Mutating a minibinder against an Oscillospiraceae RNA polymerase sigma factor

The target is an RNA polymerase sigma factor from Oscillospiraceae, or possibly one domain of it. The site is an extended, mostly helical surface of hydrophobic and charged side chains.

Target sequence: MEDSKIIELYESRDQQAISQSDMKYGGYCYSVGYNILGVREDTEECVNETWLRAWNSIPPQKPRMLSAFFGRITRNIAFDRYRASKAAKRGKGEIAAVLEELDECIPDNDTTESLCDGRHLEGLINEFLGELQERDRNIFLQRYWFAVPIKEISKKYAMNLNTVKASLFRSRNKLKALLEKEGVLL

Starting 68-residue binder: MTIEELVRLRVELFKEAGATKEQLRILMFIILPYLNTLDENGDVSYKKMSDERRERVEEVFEDIEEDW

The two are predicted to dock like this:
Amino acid sequence: MEDSKIIELYESRDQQAISQSDMKYGGYCYSVGYNILGVREDTEECVNETWLRAWNSIPPQKPRMLSAFFGRITRNIAFDRYRASKAAKRGKGEIAAVLEELDECIPDNDTTESLCDGRHLEGLINEFLGELQERDRNIFLQRYWFAVPIKEISKKYAMNLNTVKASLFRSRNKLKALLEKEGVLL
Amino acid sequence: MTIEELVRLRVELFKEAGATKEQLRILMFIILPYLNTLDENGDVSYKKMSDERRERVEEVFEDIEEDW
């Protein structure tokens, strides 16, 4: 269905606006919410709230691109839920855990300043990633870029928890060794 | 979700969590070779990004670095 026709459903107070929005943009909004919240049930709630807020905003708003409009609403809800969860968890969350683990292989600011030479650092990271086996590389990306909990990585790849932890430990050590080697040579 | 949208969301989350500039650079370079190879399950394969798409992603990283 065209965006203009979906907007007409909202303006006429036709509840098909919600079902049509979910059919066309539900997957996109889910991706936005999941990339912030990392939990299926929380993301589903976020997407459902997106439709409710859109229902209460159109009219009088007349968005030109529904993808941008819905994506912005979903992102705002997801960040609000993320912040509330962070405060309730006494400042510890999965992103914070990921950053702490990364710091163990990447020294403090004094050392990392020598590694801030853009293309040199990019070349080192690319070399590191190229040395990993494909599954270890995917596990590393899931953990450190997407901040996926280790238990969810275990489920995703049908690996026991300790095997995932061992993969991450080995990969971090390879990165650490590469960064230390280059830092020593300078 | 577009590659640009994904990168911007992840960077915003990392900044919200207190990531340093050095941490952000490393994280962005970790994902850079694989962004255009993401499948619907979030898995990547080890394949090089096309030069055109790499340039587009590098422009996003430059914008992010200028604003943080």
């Amino acid at each position: 269905m065209e965006d203009s026709k979906i907007i007409e459903l909202y303006e006429s107070r036709d509840q098909q606006a919600i079902s049509q929005s979910d059919m066309k943009y539900g997957g996109y909004c889910y991706s936005v919410g999941y990339n912030i919240l990392g939990v299926r049930e929380d993301t589903e709630e976020c997407v459902n709230e997106t439709w409710l807020r859109a229902w209460n905003s159109i009219p009088p708003q007349k968005p030109r691109m529904l993808s941008a409009f819905f994506g912005r609403i979903t992102r705002n809800i997801a960040f609000d839920r993320y912040r509330a969860s962070k405060a309730a968890k006494r400042g510890k969350g999965e992103i914070a855990a990921v950053l702490e683990e990364l710091d163990e292989c990447i020294p403090d600011n004094d050392t990392t300043e020598s590694l801030c030479d853009g293309r040199h650092l990019e070349g080192l990271i690319n070399e590191f990633l190229g040395e990993l086996q494909e599954r270890d590389r995917n596990i590393f990306l899931q953990r450190y870029w997407f901040a996926v909990p280790i238990k969810e990585i275990s489920k995703k790849y049908a690996m026991n928890l300790n095997t995932v932890k061992a993969s991450l430990f080995r990969s971090r050590n390879k990165l650490k060794a590469l960064l230390e080697k280059e830092g020593v040579l300078l | 979700m577009t590659i640009e949208e994904l990168v911007r969301l992840r960077v915003e989350l990392f900044k919200e969590a207190g990531a340093t500039k050095e941490q952000l650079r490393i994280l962005m370079f970790i994902i850079l070779p694989y962004l255009n190879t993401l499948d619907e399950n979030g898995d990547v394969s080890y394949k090089k990004m096309s030069d055109e798409r790499r340039e587009r992603v590098e422009e996003v990283f430059e914008d992010i670095e200028e604003d943080w």

The binder's first helix runs along target Y28, I36, F79 and I95, its second meets target L102, I106, I125 and W145, and two strands lie near target L141 and F146. All structures and binding changes here are computational predictions, not observations. Each round mutates the incumbent, meaning the best design so far, and mutated positions always belong to the binder.

1. The mutations are V7->A, A19->F, E22->F and L27->I. V7 and E22 only graze the target, A19 rests on target L99, and L27 sits against target L102, Y144 and W145. Due to these changes, the predicted interaction is undermined. No reliable bound arrangement emerges, so contacts cannot explain the loss.

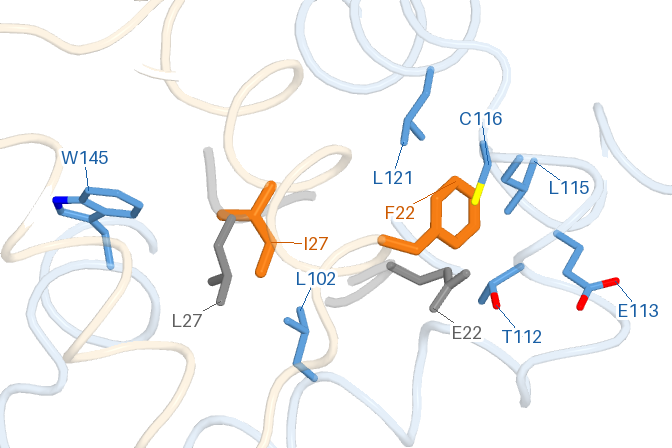
E22->F and L27->I overlaid on the incumbent's pose, with old side chains gray, new ones orange, and target residues including L102, E113 and W145 blue. Only one of the repeated predictions is pictured each time, with dashes for its possible hydrogen bonds; only those that persist from model to model count as bonds in the text.

2. Next come E12->H, L13->F and L27->F. E12 touches target F79, L13 lies against target I36, F79 and Y82, and L27 meets target L102, Y144 and W145. This set probably impairs binding, going by the prediction. Binder H12 and F13 keep their partners, but F27 retains only target W145, and binder E5 loses its hydrogen bond to target Y28. Rigid rings may fit poorly where the leucines sat, though no mutation is isolated.

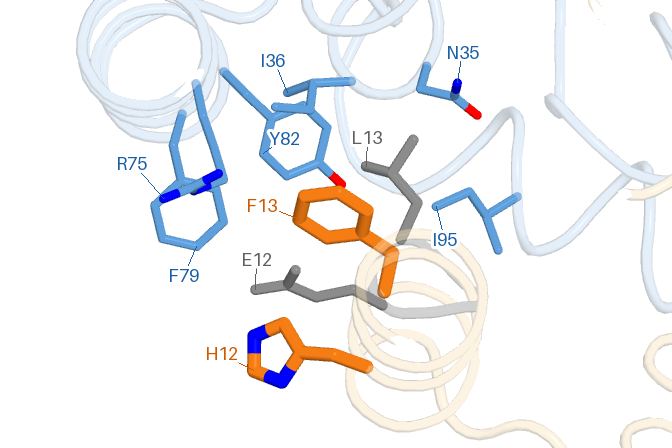
L13->F and E12->H beside target I36, F79 and Y82.

3. This round combines E5->K, E16->W and E22->S. E5 hydrogen-bonds to target Y28, E16 forms a salt bridge with target R83, and E22 brushes target N109 and E113. With these introduced, predicted affinity falls sharply. The variant cannot be placed with confidence. Removing acidic groups from a helix that faces target arginines is one plausible cause.

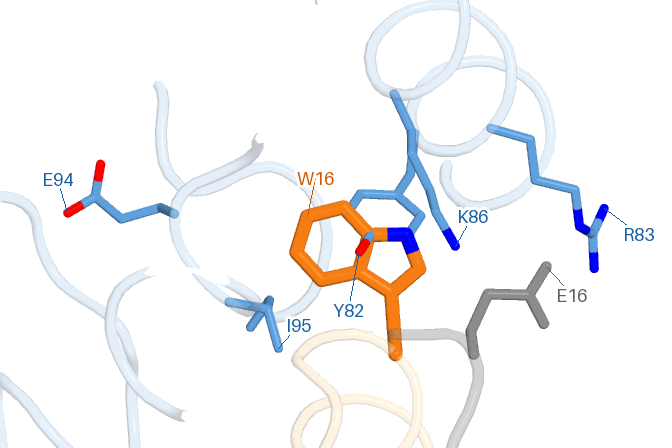
E16->W overlaid on the incumbent's pose near target Y82, R83 and K86.

4. L38->K changes a strand residue that leans on target F146. The computed affinity comes back about flat, and the incumbent stays. The lysine finds no lasting partner, and binder D43 lets go of target Y157. Apparently these contacts contribute little in this design.

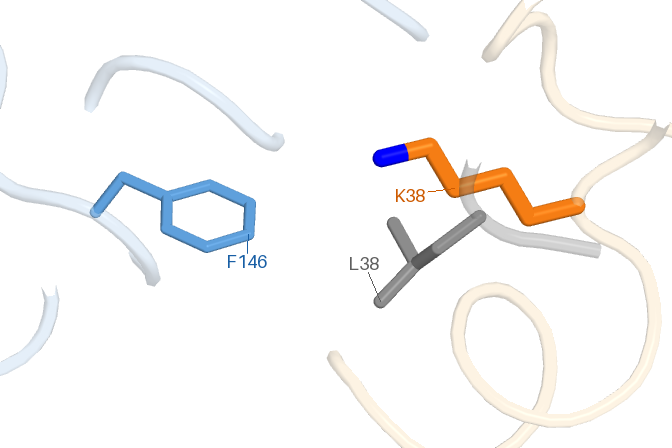
L38->K next to target F146.

5. F14->K, N41->D and Y46->M go in together. F14 lies against target I95 and W145, N41 makes a backbone hydrogen bond with target K156, and Y46 touches target R137. The modelled interaction is severely undermined as a result. With no trustworthy pose, the reason is a guess, but putting lysine's charge into a hydrophobic patch is usually costly.

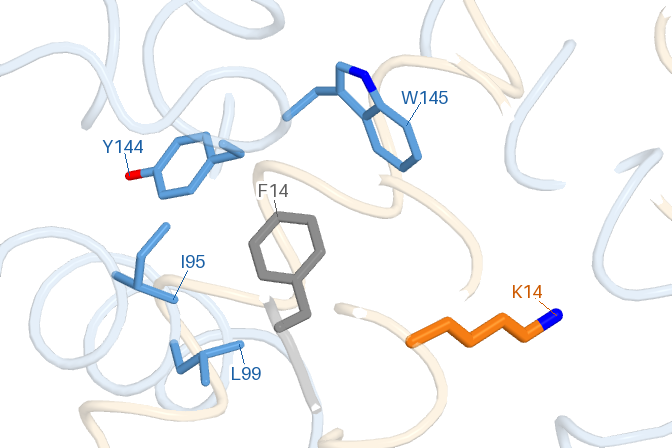
F14->K overlaid on the incumbent's pose near target I95 and W145.

6. L9->K, E12->L and F14->A all fall in the first helix. L9 contacts target V32, I36 and R75, E12 meets target F79, and F14 meets target I95 and W145. The trio is expected to impair binding badly. No dependable complex is found. The helix gives up large hydrophobic side chains at positions 9 and 14, which may cost it its footing.

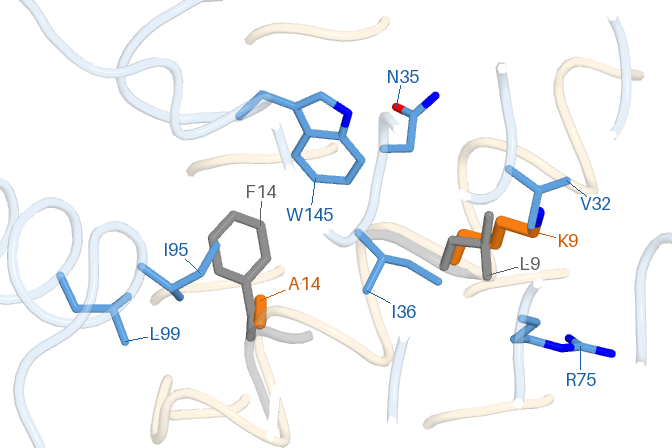
L9->K and F14->A overlaid on the incumbent's pose near target V32, I36, I95 and W145.

7. The mutations are E16->Q, P33->M and D43->M. E16 and D43 form salt bridges with target R83 and K156 respectively, and P33 touches target L129. With all three in place, modelled affinity drops. The binder shifts, and its M33 reaches target I125, L129, F140 and L141, but both salt bridges disappear. The added hydrophobic contact seems too little to offset the lost charge pairs and the altered fit.

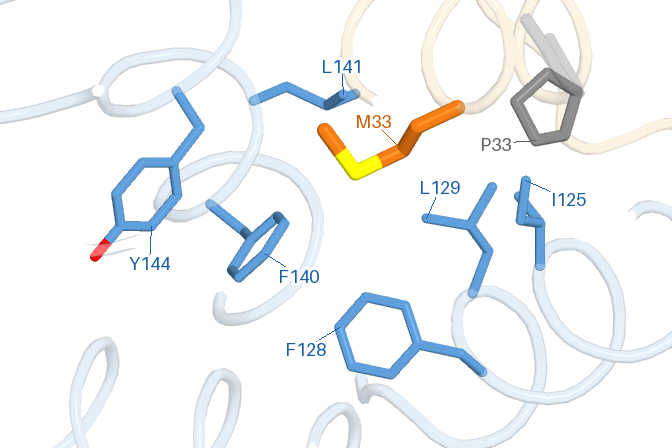
P33->M near target I125, L129, F140 and L141, with the old binder overlaid on the new pose.

8. This round tests L27->A, I31->A and P33->Y. L27 and I31 share target W145, L27 also meets target L102 and Y144, and P33 rests on target L129. The affinity prediction reads roughly level, so nothing is kept. Binder A27 hardly reaches its neighbors, A31 still touches target W145, and Y33 spreads over target N126, L129, G130 and R137. The tyrosine may make up for what the alanines lose.

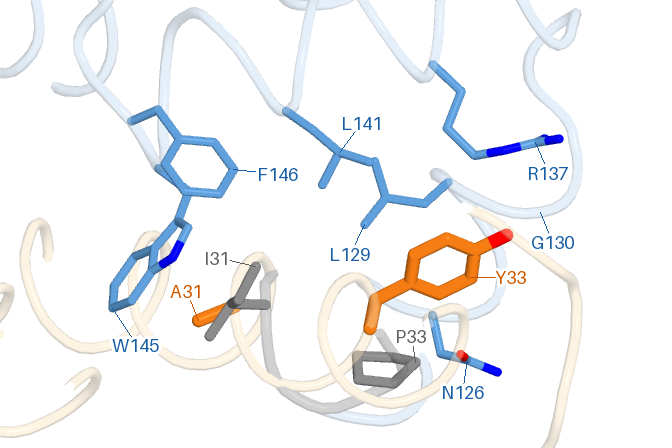
P33->Y and I31->A with target N126, L129, R137 and W145.

9. Next are I26->G, L27->M, F29->L and Y34->R. I26 touches target I106, L27 target L102, Y144 and W145, and F29 the target helix from G118 to I125. Binder Y34 lies on target L129 and L141 and hydrogen-bonds to target R137. Owing to these mutations, the computed interaction is greatly weakened. There is no reliable pose to inspect, but glycine could destabilize the second helix, and arginine could repel target R137.

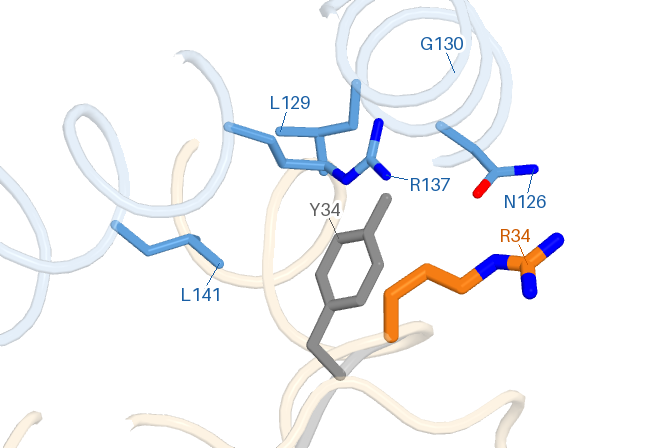
Y34->R overlaid on the incumbent's pose near target L129, R137 and L141.

10. E22->L replaces a glutamate that only skims target N109 and E113. It is predicted to improve binding, and the variant becomes the incumbent. The leucine settles against target I106. The likely benefit is added hydrophobic contact, perhaps helped by removing a negative charge near target E113.

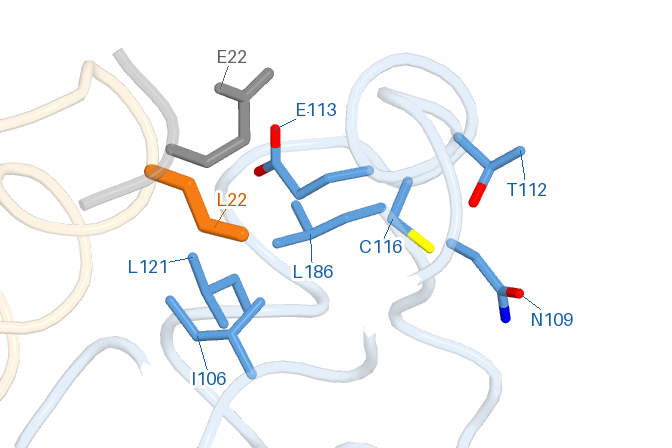
E22->L among target I106, N109 and E113.

11. This round makes E12->K, I26->V, L27->I and Y34->E. In the incumbent, E12 forms a salt bridge with target R75, I26 touches target I106 and L121, L27 meets target L102, Y144 and W145, and Y34 hydrogen-bonds to target R137. With these introduced, predicted affinity falls steeply. Binder K12 loses the bridge and sits near target R83, E34 has no stable partner, and I27 loses target Y144, while V26 adds target I125. Charge reversal and the missing tyrosine ring are both reasonable suspects.

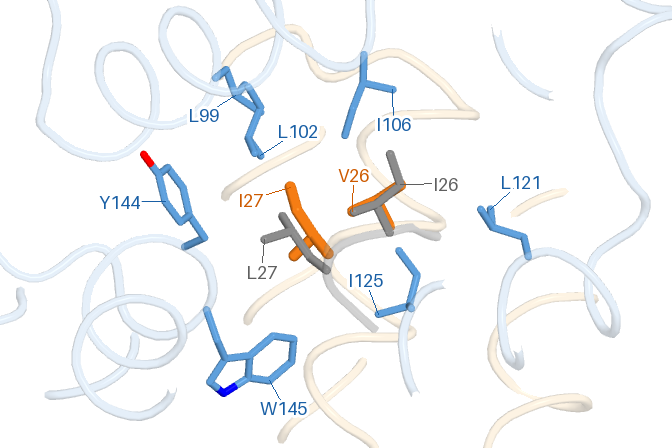
I26->V and L27->I beside target L102, I106, L121 and W145.

12. L27->Y alone alters the leucine that meets target L102, Y144 and W145. The computed affinity comes back lower. Tyrosine adds a hydrogen bond to the backbone of target W145 but leaves target L102. Binder F14 also loses target W145, and binder Y34 its hydrogen bond to target R137. Phenylalanine left target L102 too, suggesting that a ring is the wrong shape for this spot.

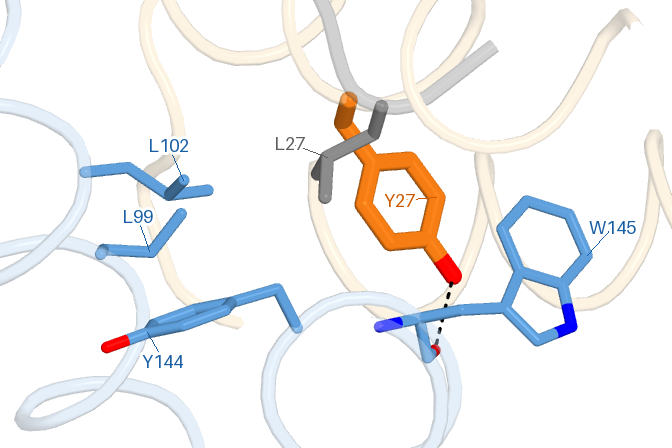
L27->Y with target L102, Y144 and W145.

13. The mutations are L22->I, I30->M, N36->V and Y46->R. L22 touches target I106, I30 target F140, and Y46 now target E134, while N36 has no consistent partner. Due to this set, the modelled interaction is reinforced, and all four carry forward. Binder I22 adds target L115 and C116, M30 adds target L141 and Y144, and V36 finds target F146. Binder R46 touches target L141 and R137 despite the latter's like charge. Broader hydrophobic coverage probably outweighs that repulsion and some lost first-helix contacts, but the credit cannot be divided.

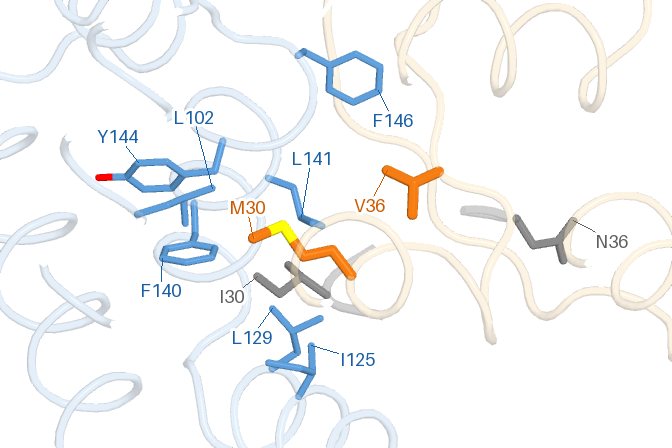
I30->M and N36->V against target F140, L141, Y144 and F146.

14. A19->F enlarges a loop residue resting on target L99. This is expected to impair binding, so the incumbent stays. The ring reaches target I95, V98, L99 and L102, but binder F14 loses target L99, binder Q23 switches hydrogen-bond partners, and binder L38 loses a backbone hydrogen bond with target N35. The ring may gain its contacts by crowding its neighbors.

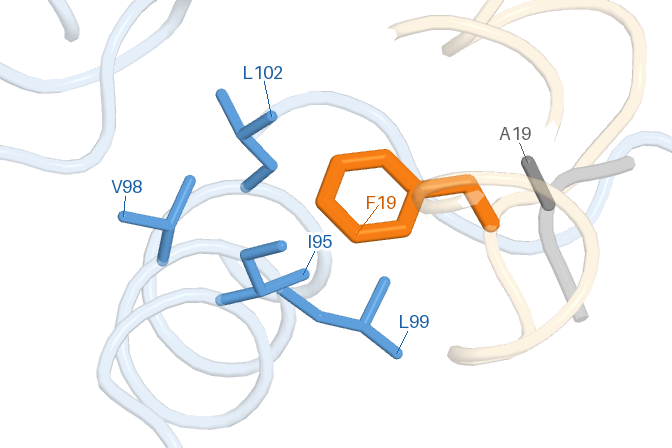
A19->F among target I95, V98, L99 and L102.

15. This round combines Q23->L, L38->K and V44->I. Q23 hydrogen-bonds to the backbone of target L99, and V44 touches target N138, L141 and Q142. L38 now contacts target Y34, Q142 and F146, with backbone hydrogen bonds to target S31 and N35. With these introduced, predicted affinity rises, and all three are kept. Binder L23 lies along target L99, L102, D103 and I106, K38 hydrogen-bonds to target Q142, and I44 adds target F146. L38->K alone was neutral, which hints that the nonpolar mutations matter more, although that test used an earlier design.

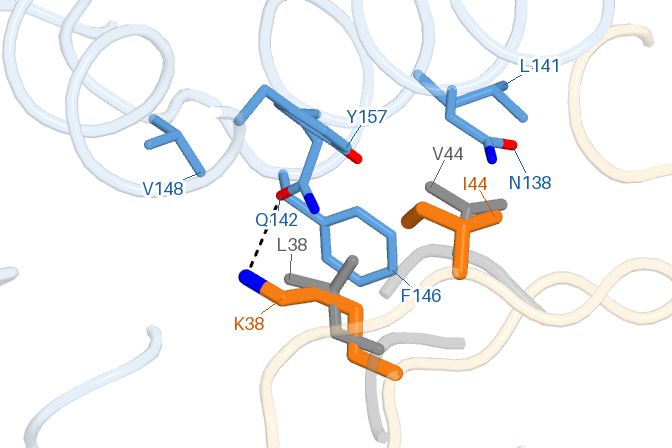
L38->K and V44->I near target L141, Q142 and F146, with the old binder overlaid on the new pose.

The best design overall comes from round 15 and is predicted to bind far better than the start. It carries E22->I, Q23->L, I30->M, N36->V, L38->K, V44->I and Y46->R.

Final sequence: MTIEELVRLRVELFKEAGATKILLRILMFMILPYLVTKDENGDISRKKMSDERRERVEEVFEDIEEDW

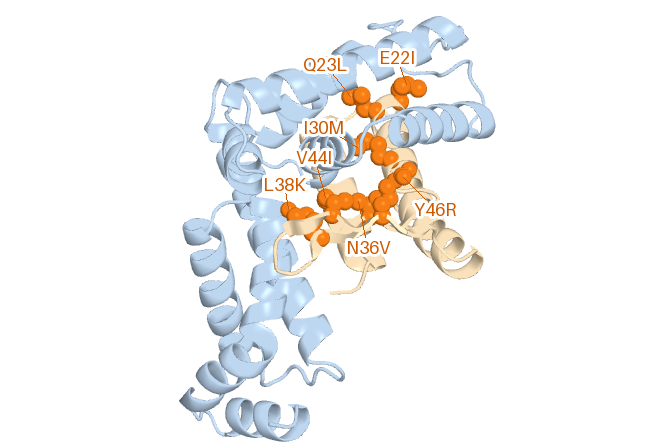
The final complex, with the target pale blue, the binder pale orange and side chains that differ from the start as orange spheres.

For this target, the predictions favor a long hydrophobic face flanked by matching charges. In the binder's first helix, that means L9, L13 and F14 covering target V32, I36, F79, I95 and W145, with acidic E12 and E16 facing target R75 and R83. In the second, they favor nonaromatic, nonpolar I22, L23, I26, L27 and M30 along target L99, L102, I106, F140 and Y144, plus binder F29 against target L121 and I125. On the strands, branched V36 and I44 meet target F146, and binder D43 pairs with target K156. Many of these preferences rest on grouped mutations, and the clearest single gain is leucine in place of glutamate at position 22.

The predictions disfavor aromatic rings at binder positions 19 and 27, even when they add contacts or a hydrogen bond. Less certainly, they argue against lysine at 9, 12 or 14, glycine at 26, a charge in place of binder Y34, and giving up the flanking salt bridges.